The target is a phage terminase small subunit of the P27 family, from Gammaproteobacteria, and the sequence used here may cover just one domain. The binding site is mostly helical, with nonpolar side chains bordered by charged ones.

Target sequence: MSNEGQVAWGRLTVLLDRMGVLTEADGFALERLCDCYAEILALRDLVETQGRTYETTSTQGELVLKANPAVAMLADVDRRFKSYLIEFGLTPAARSKVQVKDDEPKEDQFAEFFG

Starting sequence of the 94-residue minibinder: SEFEDAKEAAELLVEILKKNGIDVSGLEKAVKSEDEEELFDGVIEAGEELADDPNFDEILDEIAEKVKEDKELKSRKAYIVILAFIIVAELRNQ

In silico complex, binder last:
């Protein structure tokens, strides 16, 4: 990791802690999201450097354009990042305990047997 | 609802970023869409816009202070909106 990358990571964690949002329970989500977005950035750089297509030569000697596999990988990781954001927003552990009480019948069982 | 909490978090981002001259038209539209996936698309875009801004550090500090003060950021979804924004902005800015 570059010095700039280490500074950015340090700033991220300090900032999240300062805002009161960094907890031990969120470590897995944070790690997954950061890894995913870092991969998006890496794939964007790769596509920018290599182009969305590349030329190769067929067995017949003709130039052929082929898709850069990183383009499909980028689309997949982009979808995964959004899916993680939505999923982690629904994590039951973050909602705390359910306060629903057991069934409490209100009927009066001593209505009477005089009768 | 949690989705309404997420929208409030996004609106806080819009308010601060817009005050600082950041183009948040995408996020503004996303907040009104009632679609969670579109909401996160807008949040990611806003984070990237901030990451490219020359006043990144100053604006981010303002956001951090407002988030710390905001009593409405109590739900998991609101937290994830802010987290997504910060992750995108910080990692892209590096």
């Amino acid at each position: 990791m570059s010095n700039e990358g280490q500074v950015a990571w340090g700033r991220l964690t300090v900032l999240l802690d300062r805002m009161g949002v960094l907890t031990e329970a969120d470590g897995f989500a944070l790690e997954r999201l950061c890894d995913c977005y870092a991969e998006i950035l890496a794939l964007r750089d790769l596509v920018e450097t290599q182009g969305r297509t590349y030329e190769t030569t067929s067995t017949q000697g003709e130039l052929v354009l082929k898709a850069n596999p990183a383009v499909a990988m980028l689309a997949d990781v982009d979808r995964r990042f959004k899916s993680y954001l939505i999923e982690f927003g629904l994590t039951p552990a973050a909602r705390s305990k359910v306060q629903v009480k057991d069934d409490e019948p209100k009927e009066d069982q001593f209505a009477e047997f005089f009768g | 609802s949690e989705f309404e909490d997420a929208k409030e978090a996004a609106e806080l981002l819009v308010e601060i970023l817009k005050k600082n001259g950041i183009d948040v038209s995408g996020l503004e539209k996303a907040v009104k869409s009632e679609d969670e996936e579109e909401l996160f698309d807008g949040v990611i875009e806003a984070g990237e816009e901030l990451a490219d801004d020359p006043n990144f550090d100053e604006i981010l500090d303002e956001i951090a202070e407002k988030v710390k003060e905001d009593k409405e950021l109590k739900s998991r979804k609101a937290y994830i909106v802010i987290l997504a924004f910060i992750i995108v902005a910080e990692l892209r800015n590096q």

The binder sets its fifth helix against target residues such as Leu12, Cys34, Tyr37 and Leu85. Its third helix lies by target Phe81 and Lys82, and its fourth by target Leu15, Arg18 and Met19. All structures and binding changes here come from a computer model's assessment of each variant's interface, and none is measured. Each design mutates the parent sequence, the best binder found up to that point, and is compared with it.

The first design changes Glu2 to Phe and Val88 to Thr, and predicted binding is weaker. Val88, in the fifth helix, rests against target Tyr37 and Phe81, whereas threonine only grazes them. A hydroxyl may suit this aromatic patch less than a methyl does, although the mutation at position 2, which makes no lasting target contact, could also contribute.

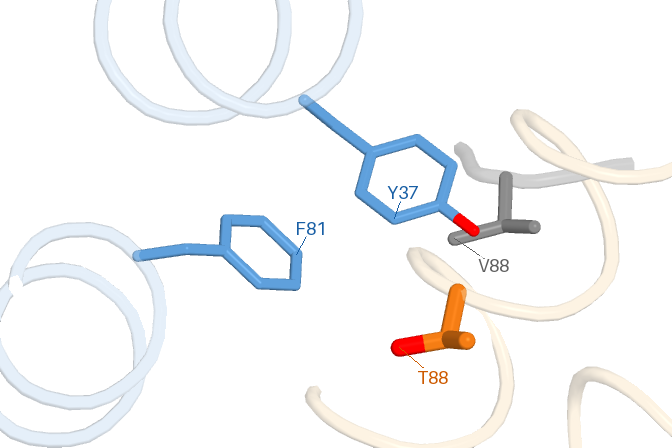
Val88 to Thr beside target Tyr37 and Phe81, with the old side chain in gray, the new one in orange and target residues in blue. In every panel, a dashed line is a polar contact in that particular model; the description keeps to bonds found in a majority of the models.

Tyr79 to Leu, in the same helix, is predicted to be harmless. The tyrosine hydrogen bonds to target Asp26 and the backbone of Val21, while leucine merely brushes Val21. Those bonds apparently add little, but with nothing gained the parent keeps its tyrosine.

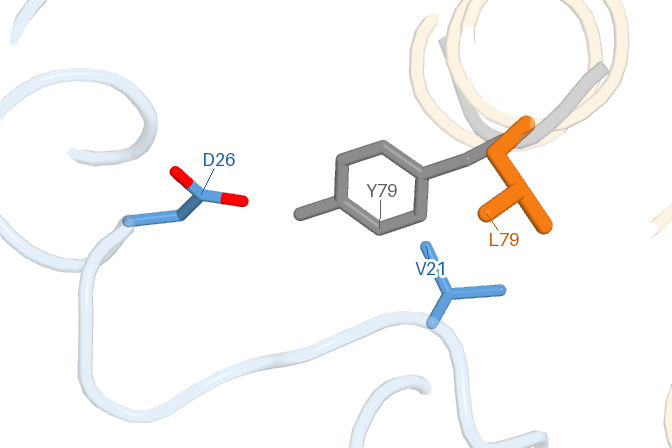
Tyr79 to Leu, with target Val21 and Asp26.

Leu91 to Phe, near the end of the fifth helix, is expected to enhance affinity. Leucine touches target Cys34 and Tyr37. The ring keeps both and extends to Met1, Gly5, Ala8, Trp9 and Ala38, probably filling space left by the small glycine and alanine residues. Phe91 enters the parent sequence.

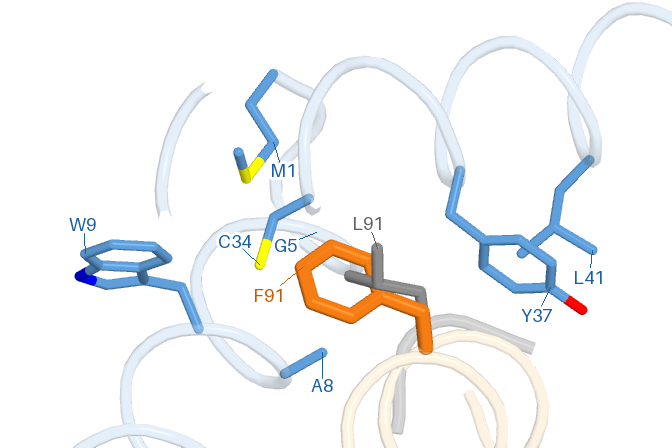
Leu91 to Phe among target Met1, Gly5, Ala8, Trp9, Cys34 and Tyr37.

Combining Glu2 to Asp with Phe91 to Met gives a predicted loss. Methionine retains target Cys34, Tyr37 and Ala38 but gives up the stretch from Met1 to Trp9. Asp2 has no stable partner, so the thinner packing at position 91 is the more visible explanation, though the pair is not separated.

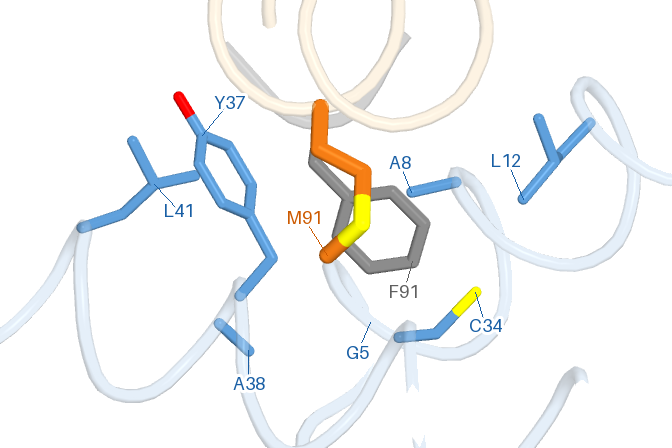
Phe91 to Met, with target Gly5, Ala8, Cys34, Tyr37 and Ala38.

Asn93 to Asp is computed to be unfavorable. At this end of the fifth helix, a hydrogen bond to target Arg11 becomes a salt bridge, while binder Glu37 loses its packing against target Lys82. The contacts offer no clear cause, but they show that a new charge pair need not bring a predicted gain.

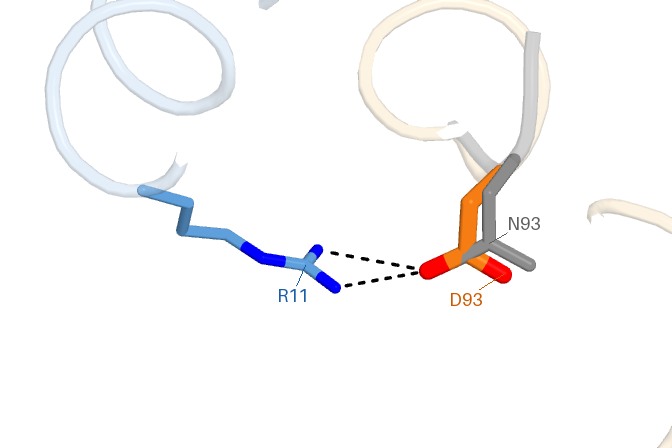
Asn93 to Asp next to target Arg11.

With Ile44 to Val and Phe91 to Tyr, predicted binding is weaker. Ile44, in the third helix, leans on target Phe81, which the shorter valine scarcely reaches. Tyr91 occupies much the same place as phenylalanine but loses target Met1 and Trp9. Binder Val88 also slips from Phe81, so looser packing around that ring may be part of the cost.

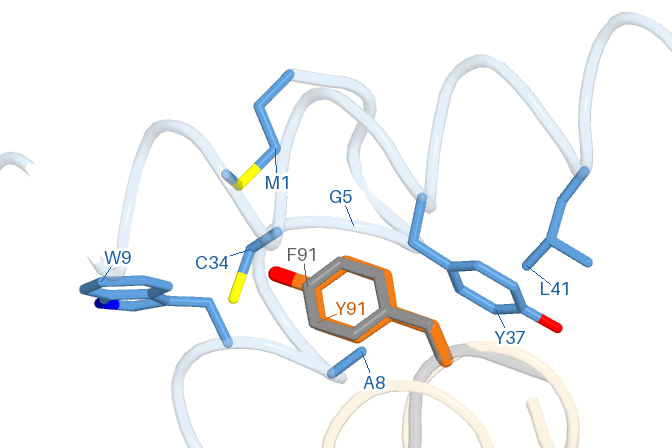
Phe91 to Tyr, with target Met1, Gly5, Ala8, Trp9, Cys34 and Tyr37.

Glu2 to Asn, in the first helix, is predicted to be helpful. The glutamate only skims target Gly89, and asparagine has no persistent target contact, so the contacts do not account for the result. Asn2 joins Phe91 in the parent sequence.

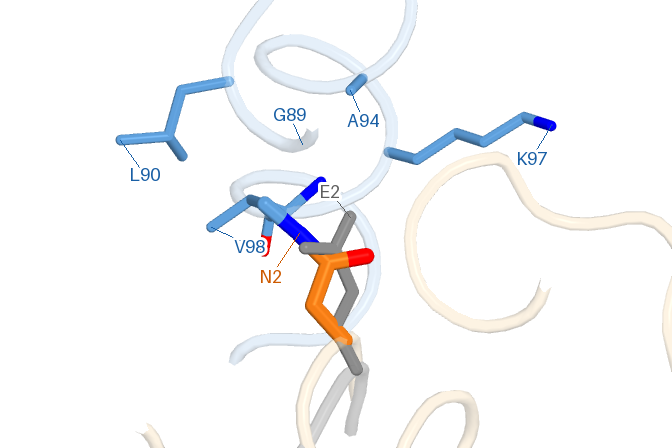
Glu2 to Asn, with target Gly89, Leu90, Ala94, Lys97 and Val98.

Glu37 to Leu together with Phe91 to Tyr leaves predicted binding about the same, and neither is kept. Position 37, in the third helix, trades contact with target Lys82 for Ile86, while Tyr91 again misses target Met1 and Trp9. Either tyrosine is tolerated, which would point to Val44 in the earlier pairing, or Leu37 offsets its cost.

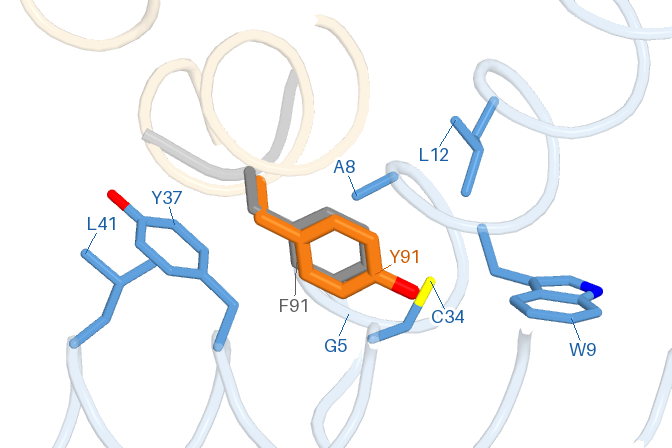
Phe91 to Tyr near target Gly5, Ala8, Trp9, Cys34 and Tyr37.

Ile44 to Lys and Leu60 to Thr together bring a large predicted loss. Lysine abandons target Phe81 for a salt bridge with Asp78, and threonine, in the fourth helix, loses most of the leucine's contact with target Leu15. Binder Glu48 also drops its hydrogen bond to target Tyr37. The new charge pair seems a poor exchange for nonpolar packing on both flanks.

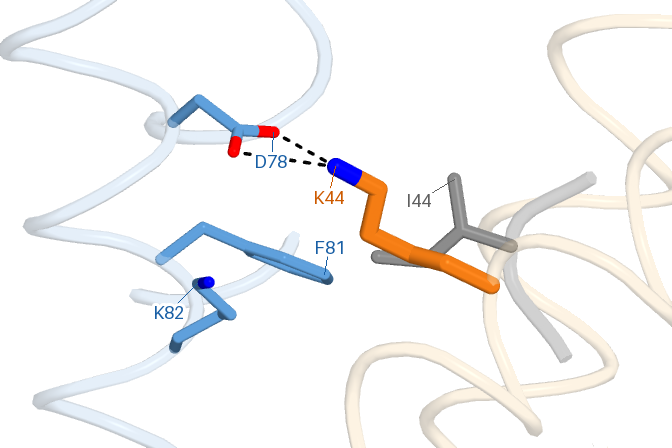
Ile44 to Lys, with target Asp78, Phe81 and Lys82.

Glu36 to Met with Ile87 to Gly is computed to be highly unfavorable, and the model can no longer place the binder reliably. In the parent, Glu36 touches target Ile86, while Ile87 nestles among target Leu12, Leu30, Leu33, Cys34 and Tyr37. Glycine would empty that pocket and could destabilize the fifth helix, making it the likelier cause, though neither mutation is tested alone.

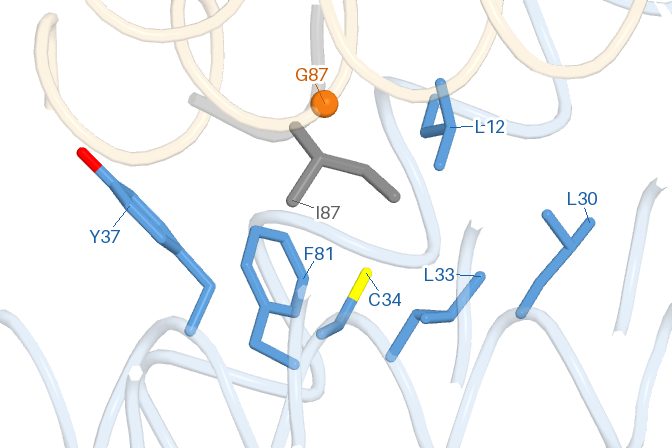
Ile87 to Gly, with target Leu12, Leu30, Leu33, Cys34, Tyr37 and Phe81.

Pairing Ala64 to Ile with Phe91 to Glu is expected to reduce affinity sharply. Ala64, in the fourth helix, fits against target Leu15 and Met19; isoleucine loses both, and the helix's salt bridges to target Arg18 disappear. Glu91 hydrogen bonds to the target's Ala38 backbone but gives up Gly5, Ala8 and Trp9. A shifted helix and a charge in a largely nonpolar pocket could each be costly.

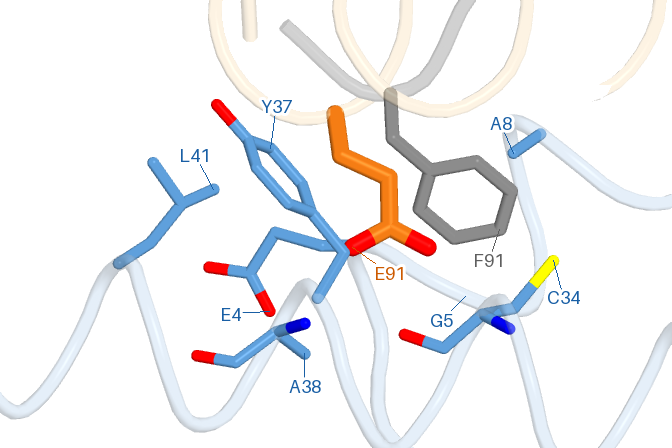
Phe91 to Glu, with target Glu4, Gly5, Ala8, Cys34, Tyr37 and Ala38.

Predicted binding is much weaker with Lys77 to Arg and Gln94 to Met. Early in the fifth helix, arginine settles against target Leu90, which lysine only brushes. At the binder's C-terminus, methionine keeps the glutamine's contact with target Glu4 but loses Val7. These small shifts do not explain so large an effect.

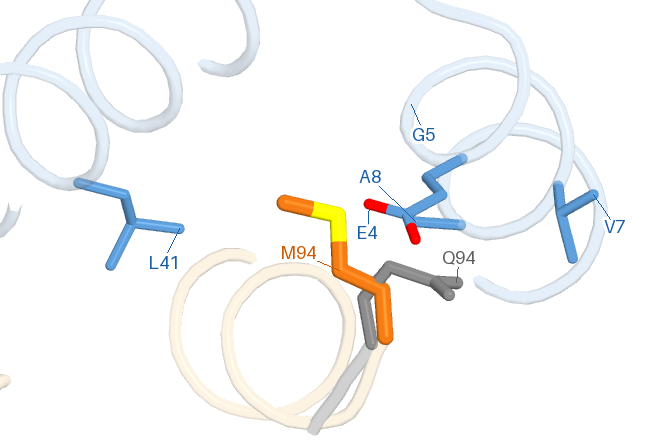
Gln94 to Met near target Glu4, Val7 and Ala8.

Asn2 to Asp plus Ala84 to Ile is predicted to be very harmful. Position 2 still has no regular partner, and position 84, midway along the fifth helix, contacts target Leu85 before and after. Isoleucine may be too bulky there, or restoring a negative charge at position 2 may matter, but the contacts cannot settle it.

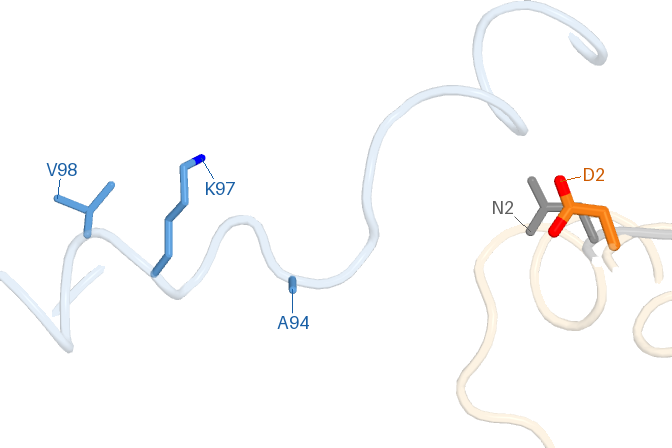
Asn2 to Asp, with target Ala94, Lys97 and Val98.

Arg92 to Ile is expected to reduce affinity. The arginine, late in the fifth helix, sits near the like charge of target Arg44; isoleucine removes that pairing and meets target Tyr37 and Leu41. However, binder Glu48 loses its hydrogen bond to Tyr37, and binder Arg76 its salt bridge to target Asp26. Losses elsewhere may outweigh a locally attractive change.

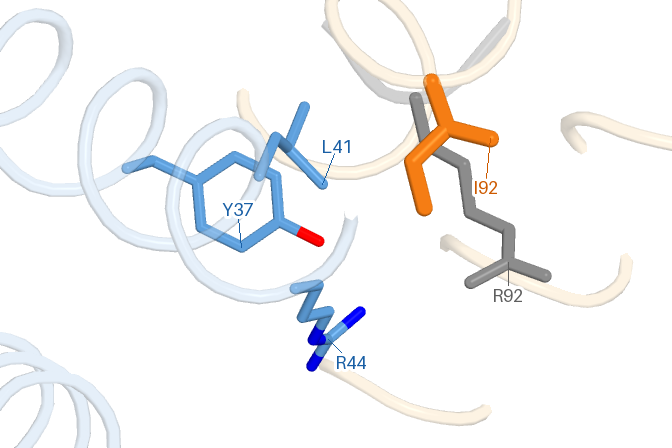
Arg92 to Ile, with target Tyr37, Leu41 and Arg44.

Asp41 to Glu, in the third helix, makes no real difference to predicted binding. Both acids lie against target Lys82 and form a salt bridge with it, the flexible lysine presumably accommodating either length. The parent retains Asp41.

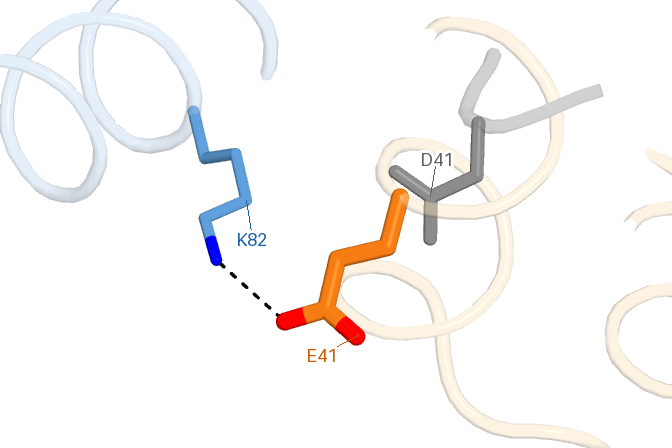
Asp41 to Glu beside target Lys82.

For Leu60 to Phe, the predicted loss is large. Both side chains contact target Leu15, so the ring finds no new partner, while binder Glu65 loses its salt bridge to target Arg18 and binder Ile87 its contact with target Leu30. The extra bulk may push the neighboring helices out of position.

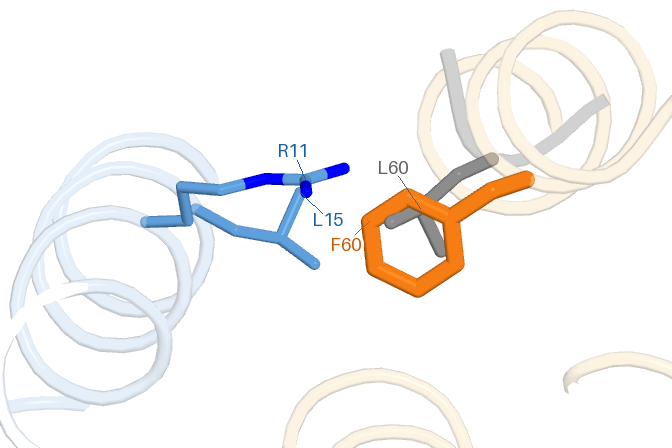
Leu60 to Phe, with target Arg11 and Leu15.

Ala64 to Glu with Glu90 to Leu is computed to be favorable. Glu64 preserves the packing on target Leu15 and Met19 and forms a salt bridge with Arg18, taking over from binder Asp61 and Glu65. Leu90, in the fifth helix, gives up a salt bridge to target Arg11 but still lies against it and adds target Leu12. Either change could supply the predicted gain, and both pass into the parent sequence.

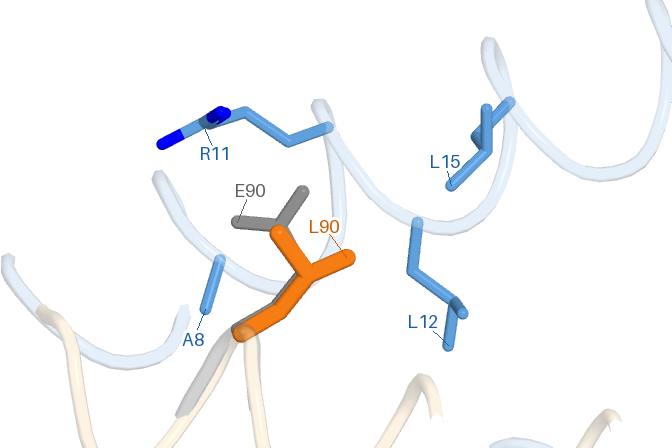
Glu90 to Leu, with target Ala8, Arg11, Leu12 and Leu15.

Phe40 to Tyr with Leu90 to Met is predicted to be harmful. Tyr40, in the third helix, keeps target Leu85 and Ile86 and adds Lys82, and Met90 has the same partners as leucine. Farther away, binder Arg76 and Tyr79 lose their packing on target Phe88, hinting at a small shift that cannot be assigned to either mutation.

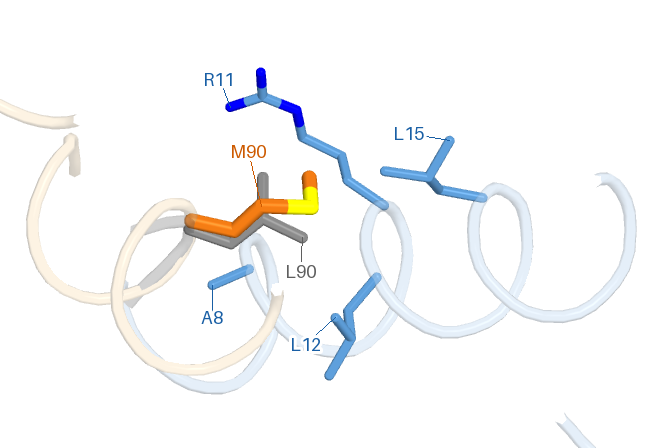
Leu90 to Met, with target Ala8, Arg11, Leu12 and Leu15.

The best design overall carries Glu2 to Asn, Ala64 to Glu, Glu90 to Leu and Leu91 to Phe. Its interface is modelled with confidence, and its predicted binding is much stronger than that of the starting design.

Final sequence: SNFEDAKEAAELLVEILKKNGIDVSGLEKAVKSEDEEELFDGVIEAGEELADDPNFDEILDEIEEKVKEDKELKSRKAYIVILAFIIVALFRNQ

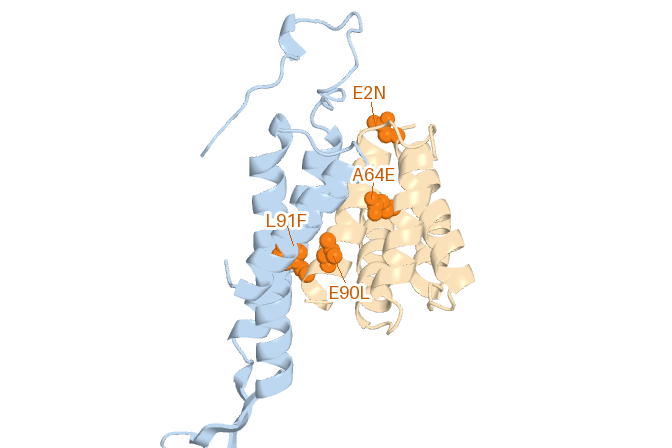
The final complex, with the target in pale blue, the binder in pale orange and the side chains that differ from the start as orange spheres.

Against this target, the predictions favor well-fitted nonpolar side chains along the binder's fifth helix. The clearest case is an aromatic ring at position 91, preferably phenylalanine, spanning target Ala8, Trp9, Cys34 and Tyr37. Paired mutations also support keeping Ile87 in the pocket by target Leu12 and Leu33, Val88 and Ile44 against target Phe81, and a small residue at 84. Around target Arg11, Leu12, Leu15 and Arg18, the favored combination is Leu60, Glu64 and Leu90. Asn2 is preferred for reasons the contacts do not reveal, while position 41 accepts either acid and position 79 tolerates leucine.

The predictions argue against extra bulk at 60, aspartate at 93 and isoleucine at 92, and, less directly, against shrinking the nonpolar side chains at 44, 87 and 91 or making them charged. Added salt bridges are no guarantee of a predicted gain, and the one in the favored combination leaves the packing beside it intact.